The target was the cyanophage baseplate Pam3 plug gp18 domain-containing protein, from an unclassified Pseudomonas.

Target sequence, possibly a single domain: MTTKTLSLPSSYSYFTFQSSLGSNAYTFSFRWLTRFSYYVVSLYDSSGTPVFQGRGLHPGMDLLSGLQLGLGRLYLVGEPATVANLGMTNVLTWEY

Starting nanobody, numbered sequentially along the chain: EVQLVESGGGLVQAGGSLRLSCVASGITISDRAMAWYRQPPGNERDWVATIVGSKTYYADSVKGRFTVSRDNAKNTLYLQMNSLEPEDTATYYCWDYGHRIWGQGTLVTVSS

Computed backbone of the complex, before any changes:
Amino acid sequence: MTTKTLSLPSSYSYFTFQSSLGSNAYTFSFRWLTRFSYYVVSLYDSSGTPVFQGRGLHPGMDLLSGLQLGLGRLYLVGEPATVANLGMTNVLTWEY
Amino acid sequence: EVQLVESGGGLVQAGGSLRLSCVASGITISDRAMAWYRQPPGNERDWVATIVGSKTYYADSVKGRFTVSRDNAKNTLYLQMNSLEPEDTATYYCWDYGHRIWGQGTLVTVSS
């Protein structure tokens, strides 16, 4: 079992970035839902096709659950995310 | 079959130090995402610190005073608590994110 962390910026209610999971590149999209006080995450493959859309970012909750991609688990650890604390007192963790 | 057992709690004067231990059995803790939480009397559990691989993260209220670490050979997670304050009084629990399990907790009481 290998564990890696992905860096996330603080202070943005919406942002995207690209990163690899295994041998494939993906685009990550994070959007703060002010009404509900959490981020949702969307993931797109290199063709721009959605892998998933609008999954809640909560500590310990696997964003890849049920997709059977063979990529392991992807989840936040640390403090529940806010716009101010993202990537500071929490970290997105990829466990494969 | 998987167990986490916390120990090292006790009564300590403000400004003092304690080291908490969490011994794991049934799992190997190396490289796992693990955390310490605490539950003050009459309140919900609050996050304290997380270790992932060699990286550590801390709640603002404990940053600079608490240090999380692990000894892979002893399969043990540690929380070194320095400069303790009465507000640190709580039952401290270790947590394994992968199996989503808690220990039974160890009580820390900080008196003025």
């Amino acid at each position: 079992m290998t564990t890696k962390t992905l860096s996330l910026p603080s202070s943005y209610s919406y942002f995207t970035f690209q990163s690899s999971l295994g041998s494939n590149a993906y685009t990550f999209s994070f959007r703060w839902l002010t009404r509900f006080s959490y981020y949702v995450v969307s993931l797109y493959d290199s063709s721009g096709t959605p892998v998933f859309q609008g999954r809640g970012l909560h500590p310990g909750m696997d964003l890849l659950s049920g997709l059977q991609l063979g990529l392991g688990r992807l989840y936040l650890v640390g403090e529940p995310a806010t716009v101010a604390n993202l990537g500071m007192t929490n970290v997105l963790t990829w466990e494969y | 079959e998987v167990q986490l057992v916390e120990s090292g709690g006790g009564l300590v004067q403000a400004g003092g130090s304690l080291r908490l231990s969490c011994v794991a059995s049934g799992i190997t803790i190396s490289d796992r995402a693990m955390a310490w939480y605490r539950q003050p009397p009459g309140n919900e559990r609050d996050w304290v610190a997380t270790i992932v691989g060699s990286k550590t993260y801390y709640a603002d209220s404990v940053k600079g005073r608490f240090t999380v670490s692990r000894d892979n050979a002893k399969n043990t997670l540690y929380l070194q608590m320095n400069s303790l304050e009465p507000e640190d009084t709580a039952t401290y629990y270790c947590w394994d994110y992968g199996h989503r399990i808690w220990g039974q907790g160890t009580l820390v009481t900080v008196s003025s």

Every structure here was computed, so each effect on binding is a prediction rather than a measurement.

## Mutant 1: Y57K

Carrying Y57K, the binder was predicted to bind the target less readily than the starting design, our first template. Y57, in the binder's CDR2, had rested against the target's V91, and with lysine there the complex could not be modeled reliably. A charged tip was probably a poor substitute for an aromatic ring beside a nonpolar valine.

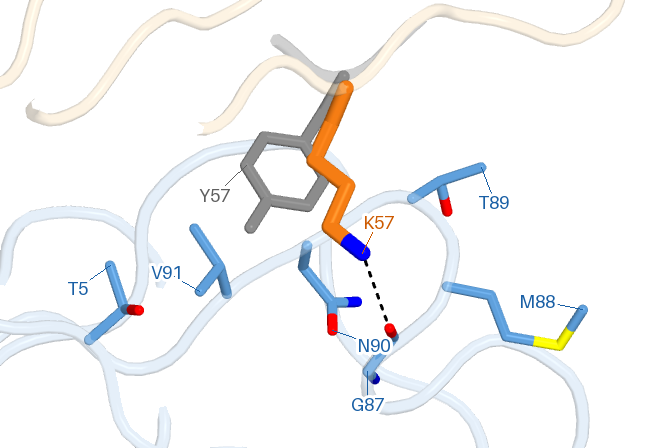
Y57K near target T89, N90 and V91, with the old side chain gray, the new one orange and target residues blue. Only one of the repeated predictions is pictured each time, with dashes for its possible hydrogen bonds; the description keeps to bonds found in a majority of the models.

## Mutant 2: Y57M

The modeled complex suggested that Y57M tightened binding relative to the template. Where tyrosine had touched only the target's V91, methionine lay along T89, N90 and V91, although the binder's K55 lost its hydrogen bond to target T5. Methionine is flexible like lysine but uncharged, which may have let it settle against this strand. This mutant became the template.

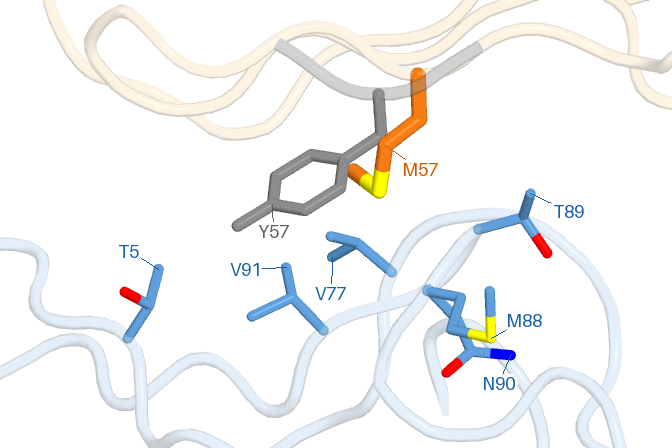
Y57M beside target T89, N90 and V91.

## Mutant 3: Y97F

What happened with Y97F was that predicted binding fell sharply. The binder's Y97, in CDR3, had leaned on target Y75 and V77 and hydrogen-bonded to the backbone of G78. Phenylalanine keeps the ring and lacks only the hydroxyl, yet it gave no dependable binding mode. I inferred that the hydrogen bond helped anchor the loop, and the template kept its tyrosine.

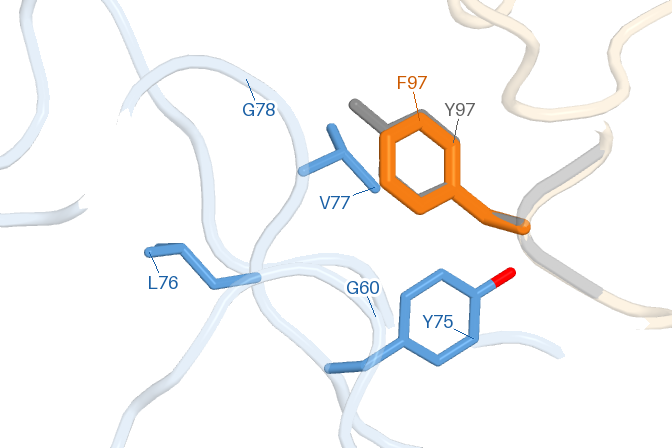
Y97F, overlaid on the earlier design's pose, near target Y75, V77 and G78.

## Mutant 4: T50V, Y58K, R100P

Taking T50V, Y58K and R100P together, I'd call the mutant a loser for predicted binding. In CDR2, V50 kept threonine's contact with target V77, and K58 grazed target T89 just as tyrosine had. In CDR3, proline gave up R100's hydrogen bond to the target's G60 backbone, and the binder's G98 lost its backbone bond to target R73.

The binder's A33 also shifted from target V77 to Y75, and M57 reached target M88. The lost hydrogen bonds seemed the likeliest cost, but no replacement was tested alone, and none was kept.

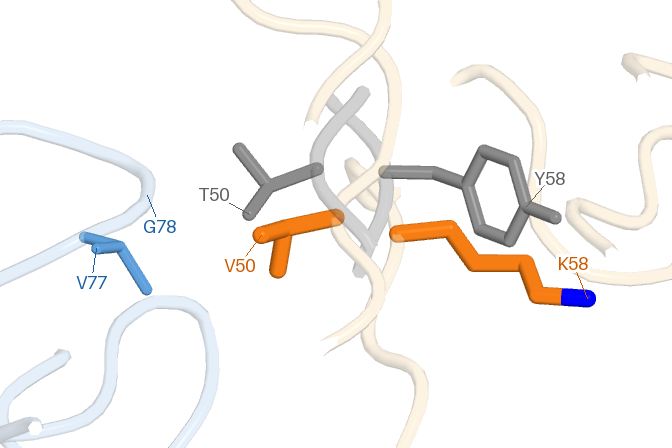
T50V and Y58K, with target V77 and G78.

## Mutant 5: Y97L

With Y97L, the modeled association with the target seemed to deteriorate severely, so the template stood. Leucine offered neither the ring that had met target Y75 and V77 nor a hydroxyl for G78, and its placement was uncertain. As with phenylalanine, being hydrophobic was apparently not enough.

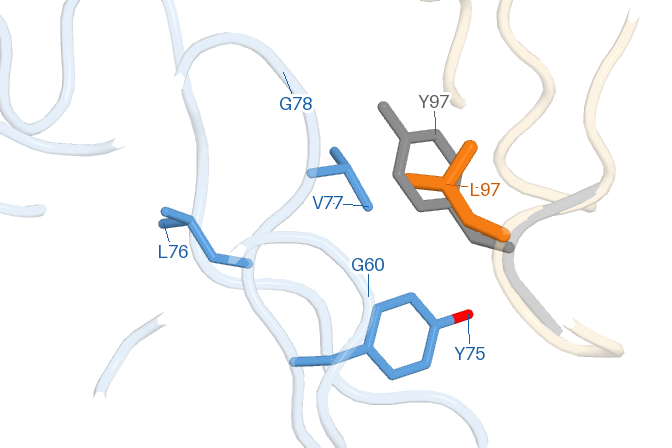
Y97L, superimposed on the earlier design's pose, beside target Y75, V77 and G78.

## Mutant 6: A33V, M57H

Given A33V and M57H, the binder was expected to bind far less readily, and both were dropped. In the template, A33 of CDR1 touched target V77, while M57 ran along T89 to V91. No trustworthy complex emerged for the mutant. Valine may have crowded its site, or the more polar histidine may have fitted the strand poorly.

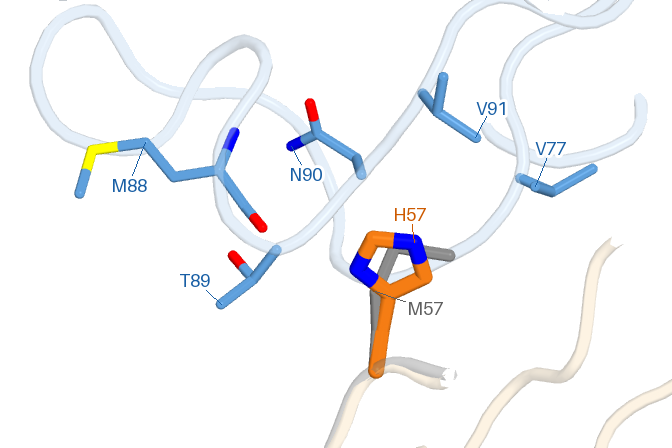
M57H, placed on the earlier design's pose, near target T89, N90 and V91.

## Mutant 7: V52L, G53D, G98R

The modeled complex suggested that V52L, G53D and G98R together tightened binding greatly. In CDR2, position 52 traded target T5 for the nonpolar V77, while position 53 made no lasting contact before or after. In CDR3, glycine had offered a backbone hydrogen bond to target R73. Arginine instead lay against M1 and R73 and formed a salt bridge with E95, which plausibly offset the nearby positive charge of R73.

Around these sites, the binder's framework W47 gained target P80, Y97 gained P59, and R100 hydrogen-bonded to the P59 backbone. The binder's T50 let go of target V77, and M57 of N90 and V91. The salt bridge was an attractive explanation, but I could not separate it from these other changes. All three replacements entered the template.

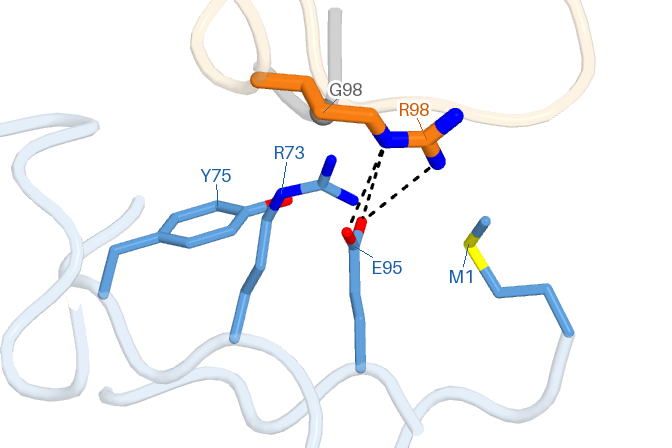
G98R among target M1, R73, Y75 and E95.

## Mutant 8: L52S, Y97Q, R100S

When L52S, Y97Q and R100S were combined, predicted binding dropped steeply, and the template stayed. The binder's L52 had covered target V77, Y97 had met P59, G60, V77 and G78, and R100 had engaged P59 through M61. The mutant's position on the target was unresolved, perhaps because smaller polar side chains could not fill those spaces.

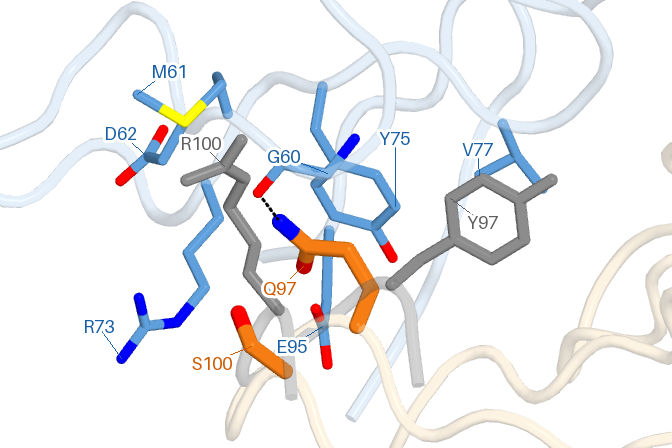
Y97Q and R100S, with target G60, M61, Y75 and V77.

## Mutant 9: L52F, Y97Q, R98L

I'd call the combination of L52F, Y97Q and R98L a heavy loser for computed binding. It put a bulkier ring where leucine had met target V77, removed the tyrosine bonded to G78, and took away the charge paired with E95. With no credible complex to inspect, I could not apportion the blame. The template was unchanged.

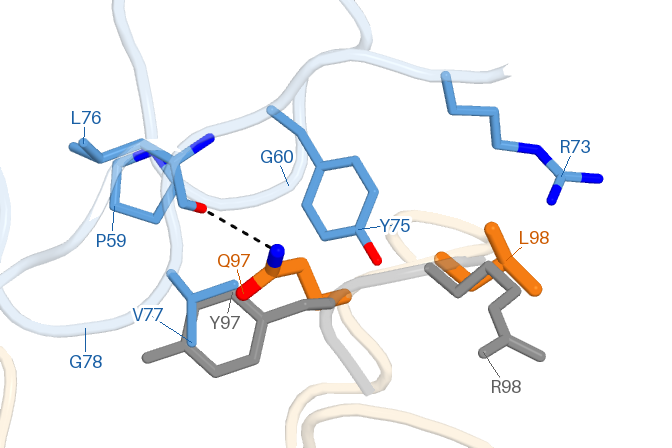
Y97Q and R98L near target R73, Y75, V77 and G78.

## Mutant 10: A33P, M34L

With A33P and M34L, both in CDR1, the predicted association seemed to improve. Alanine had touched target V77, and proline reached Y75 as well. Position 34 had no sustained target contact as either methionine or leucine. Proline's compact ring may have filled the space and steadied the loop, though an indirect contribution from leucine remained possible. Both joined the template.

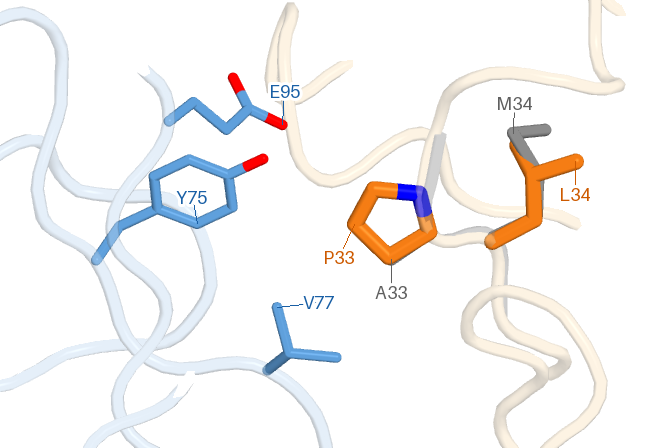
A33P and M34L, with target Y75, V77 and E95.

## Mutant 11: L52M, Y58R

Bearing L52M and Y58R, the binder was predicted to bind about as before. M52 kept leucine's contact with target V77 and added V91, while R58 lost tyrosine's faint touch on T89. Position 52 thus appeared to tolerate another flexible nonpolar side chain, but the extra contact brought no net gain, and the template was retained.

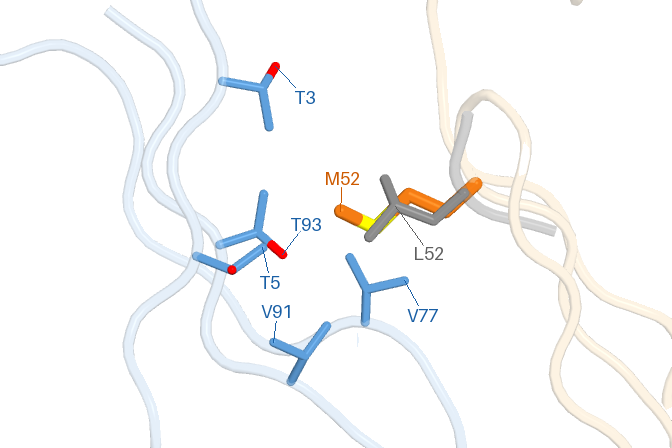
L52M beside target V77 and V91.

## Mutant 12: T50L, M57N, R98Y

The modeling suggested that T50L, M57N and R98Y, compared with the template, loosened binding considerably. The binder's T50 had sat against target G78, M57 against T89, and R98 against M1, R73 and E95. The mutant could not be placed with confidence and was set aside. Tyrosine cannot form the salt bridge, but the larger leucine or the shorter, polar asparagine could also have mattered.

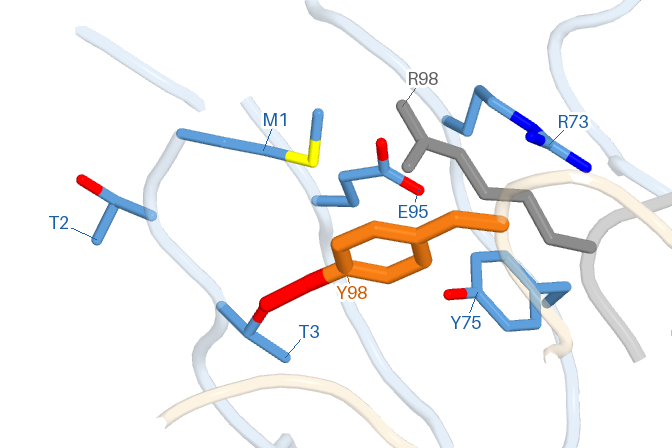
R98Y near target M1, R73 and E95.

## Mutant 13: T50L, R100S

What happened with T50L and R100S was that expected binding went down a long way. L50 kept threonine's contact with target G78 and added V77, but the binder's L52 lost V77 and W47 lost P80, even as M57 regained V91. Serine held none of R100's contacts with target P59, G60 and M61. Leucine may have displaced its neighbors, while serine was probably too short to reach the loop. Neither was carried forward.

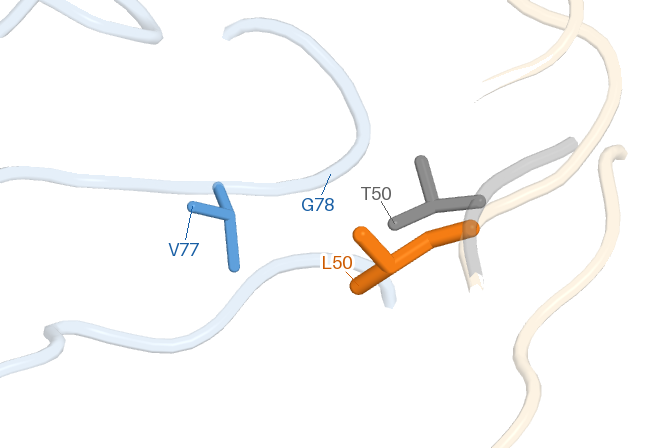
T50L against target V77 and G78.

## Mutant 14: Y97V, R100S

I'd count Y97V with R100S as a major loss for predicted binding. Between them, the original residues had covered target P59 to M61, Y75 and V77, with hydrogen bonds to the G78 and P59 backbones. Shortening both presumably removed much of CDR3's hold, and no reliable arrangement was found. The template stood.

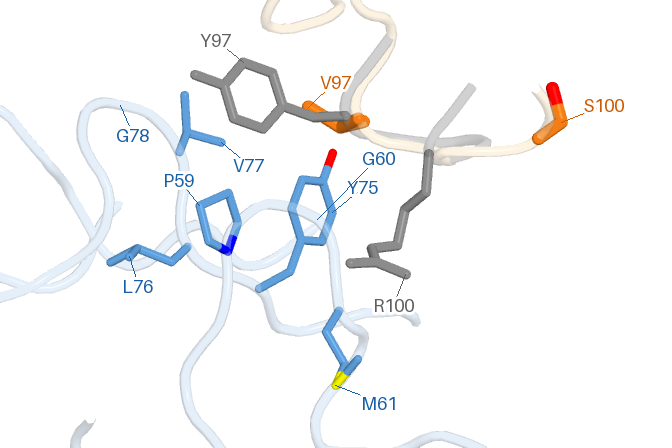
Y97V and R100S, set on the earlier design's pose, near target P59, G60, M61, Y75 and G78.

## Mutant 15: P33L, M57Q

With P33L and M57Q, the computed association seemed to deteriorate badly, and neither was adopted. Proline had nestled against target Y75 and V77, and methionine against T89, but the mutant's binding mode was unclear. The result echoed mutant 6, which also paired a branched residue at 33 with a polar one at 57, so the two effects remained entangled.

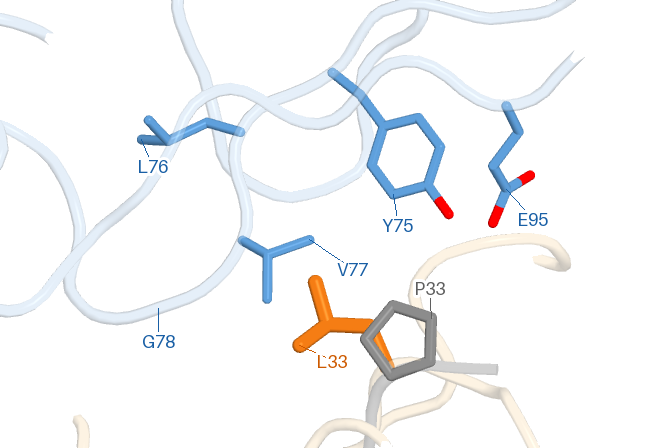
P33L, overlaid on the earlier design's pose, beside target Y75 and V77.

## Mutant 16: L52I, Y97L, R98L

Carrying L52I, Y97L and R98L, the binder was predicted to bind much less readily and gave no convincing complex. Isoleucine changed the shape that had met target V77, while the two leucines could supply neither the hydrogen bond to G78 nor the salt bridge to E95. Y97L had already been costly alone, so this said little about the other two. The template stayed.

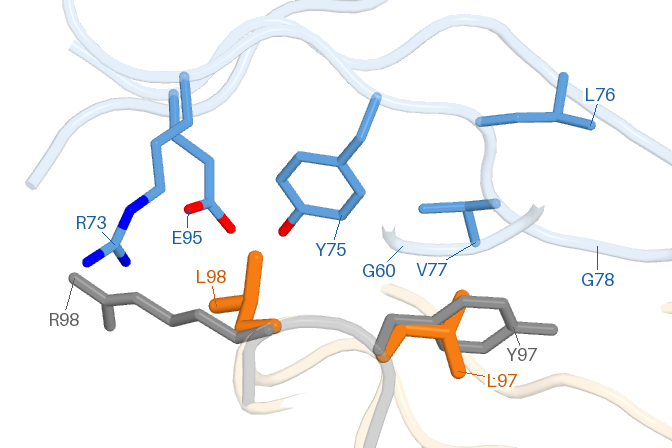
Y97L and R98L, superimposed on the earlier design's pose, near target R73, Y75, G78 and E95.

## What the predictions favored

The best design was mutant 10, which carried A33P, M34L, V52L, G53D, Y57M and G98R. Its interface was modeled with confidence, and it was predicted to bind far better than the start.

Final sequence: EVQLVESGGGLVQAGGSLRLSCVASGITISDRPLAWYRQPPGNERDWVATILDSKTMYADSVKGRFTVSRDNAKNTLYLQMNSLEPEDTATYYCWDYRHRIWGQGTLVTVSS

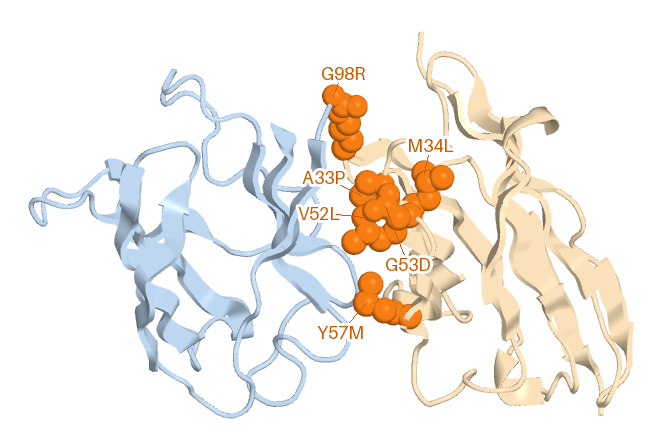
The whole final complex, with the target pale blue, the binder pale orange and side chains that differ from the start as orange spheres.

The predictions favored covering the target's Y75 and V77 with well-fitted, largely nonpolar side chains: a compact proline at binder position 33, leucine or methionine at 52, and above all tyrosine at 97, which also bonded to the target's G78 backbone. Beside that patch, the binder's W47 covered target G78 to P80 and T89, the small T50 met G78, and methionine at 57 met T89.

They also favored two arginines in CDR3, with R98 pairing with target E95 and R100 holding the P59 to M61 loop, although neither was tested alone. Binder positions 34, 53 and 58 made little or no direct contact.

The clearest things to avoid were replacing Y97, even with phenylalanine, and putting lysine at 57. On the weaker evidence of combined replacements, the predictions also disfavored other polar residues at 57, branched residues at 33, leucine at 50, and giving up either arginine.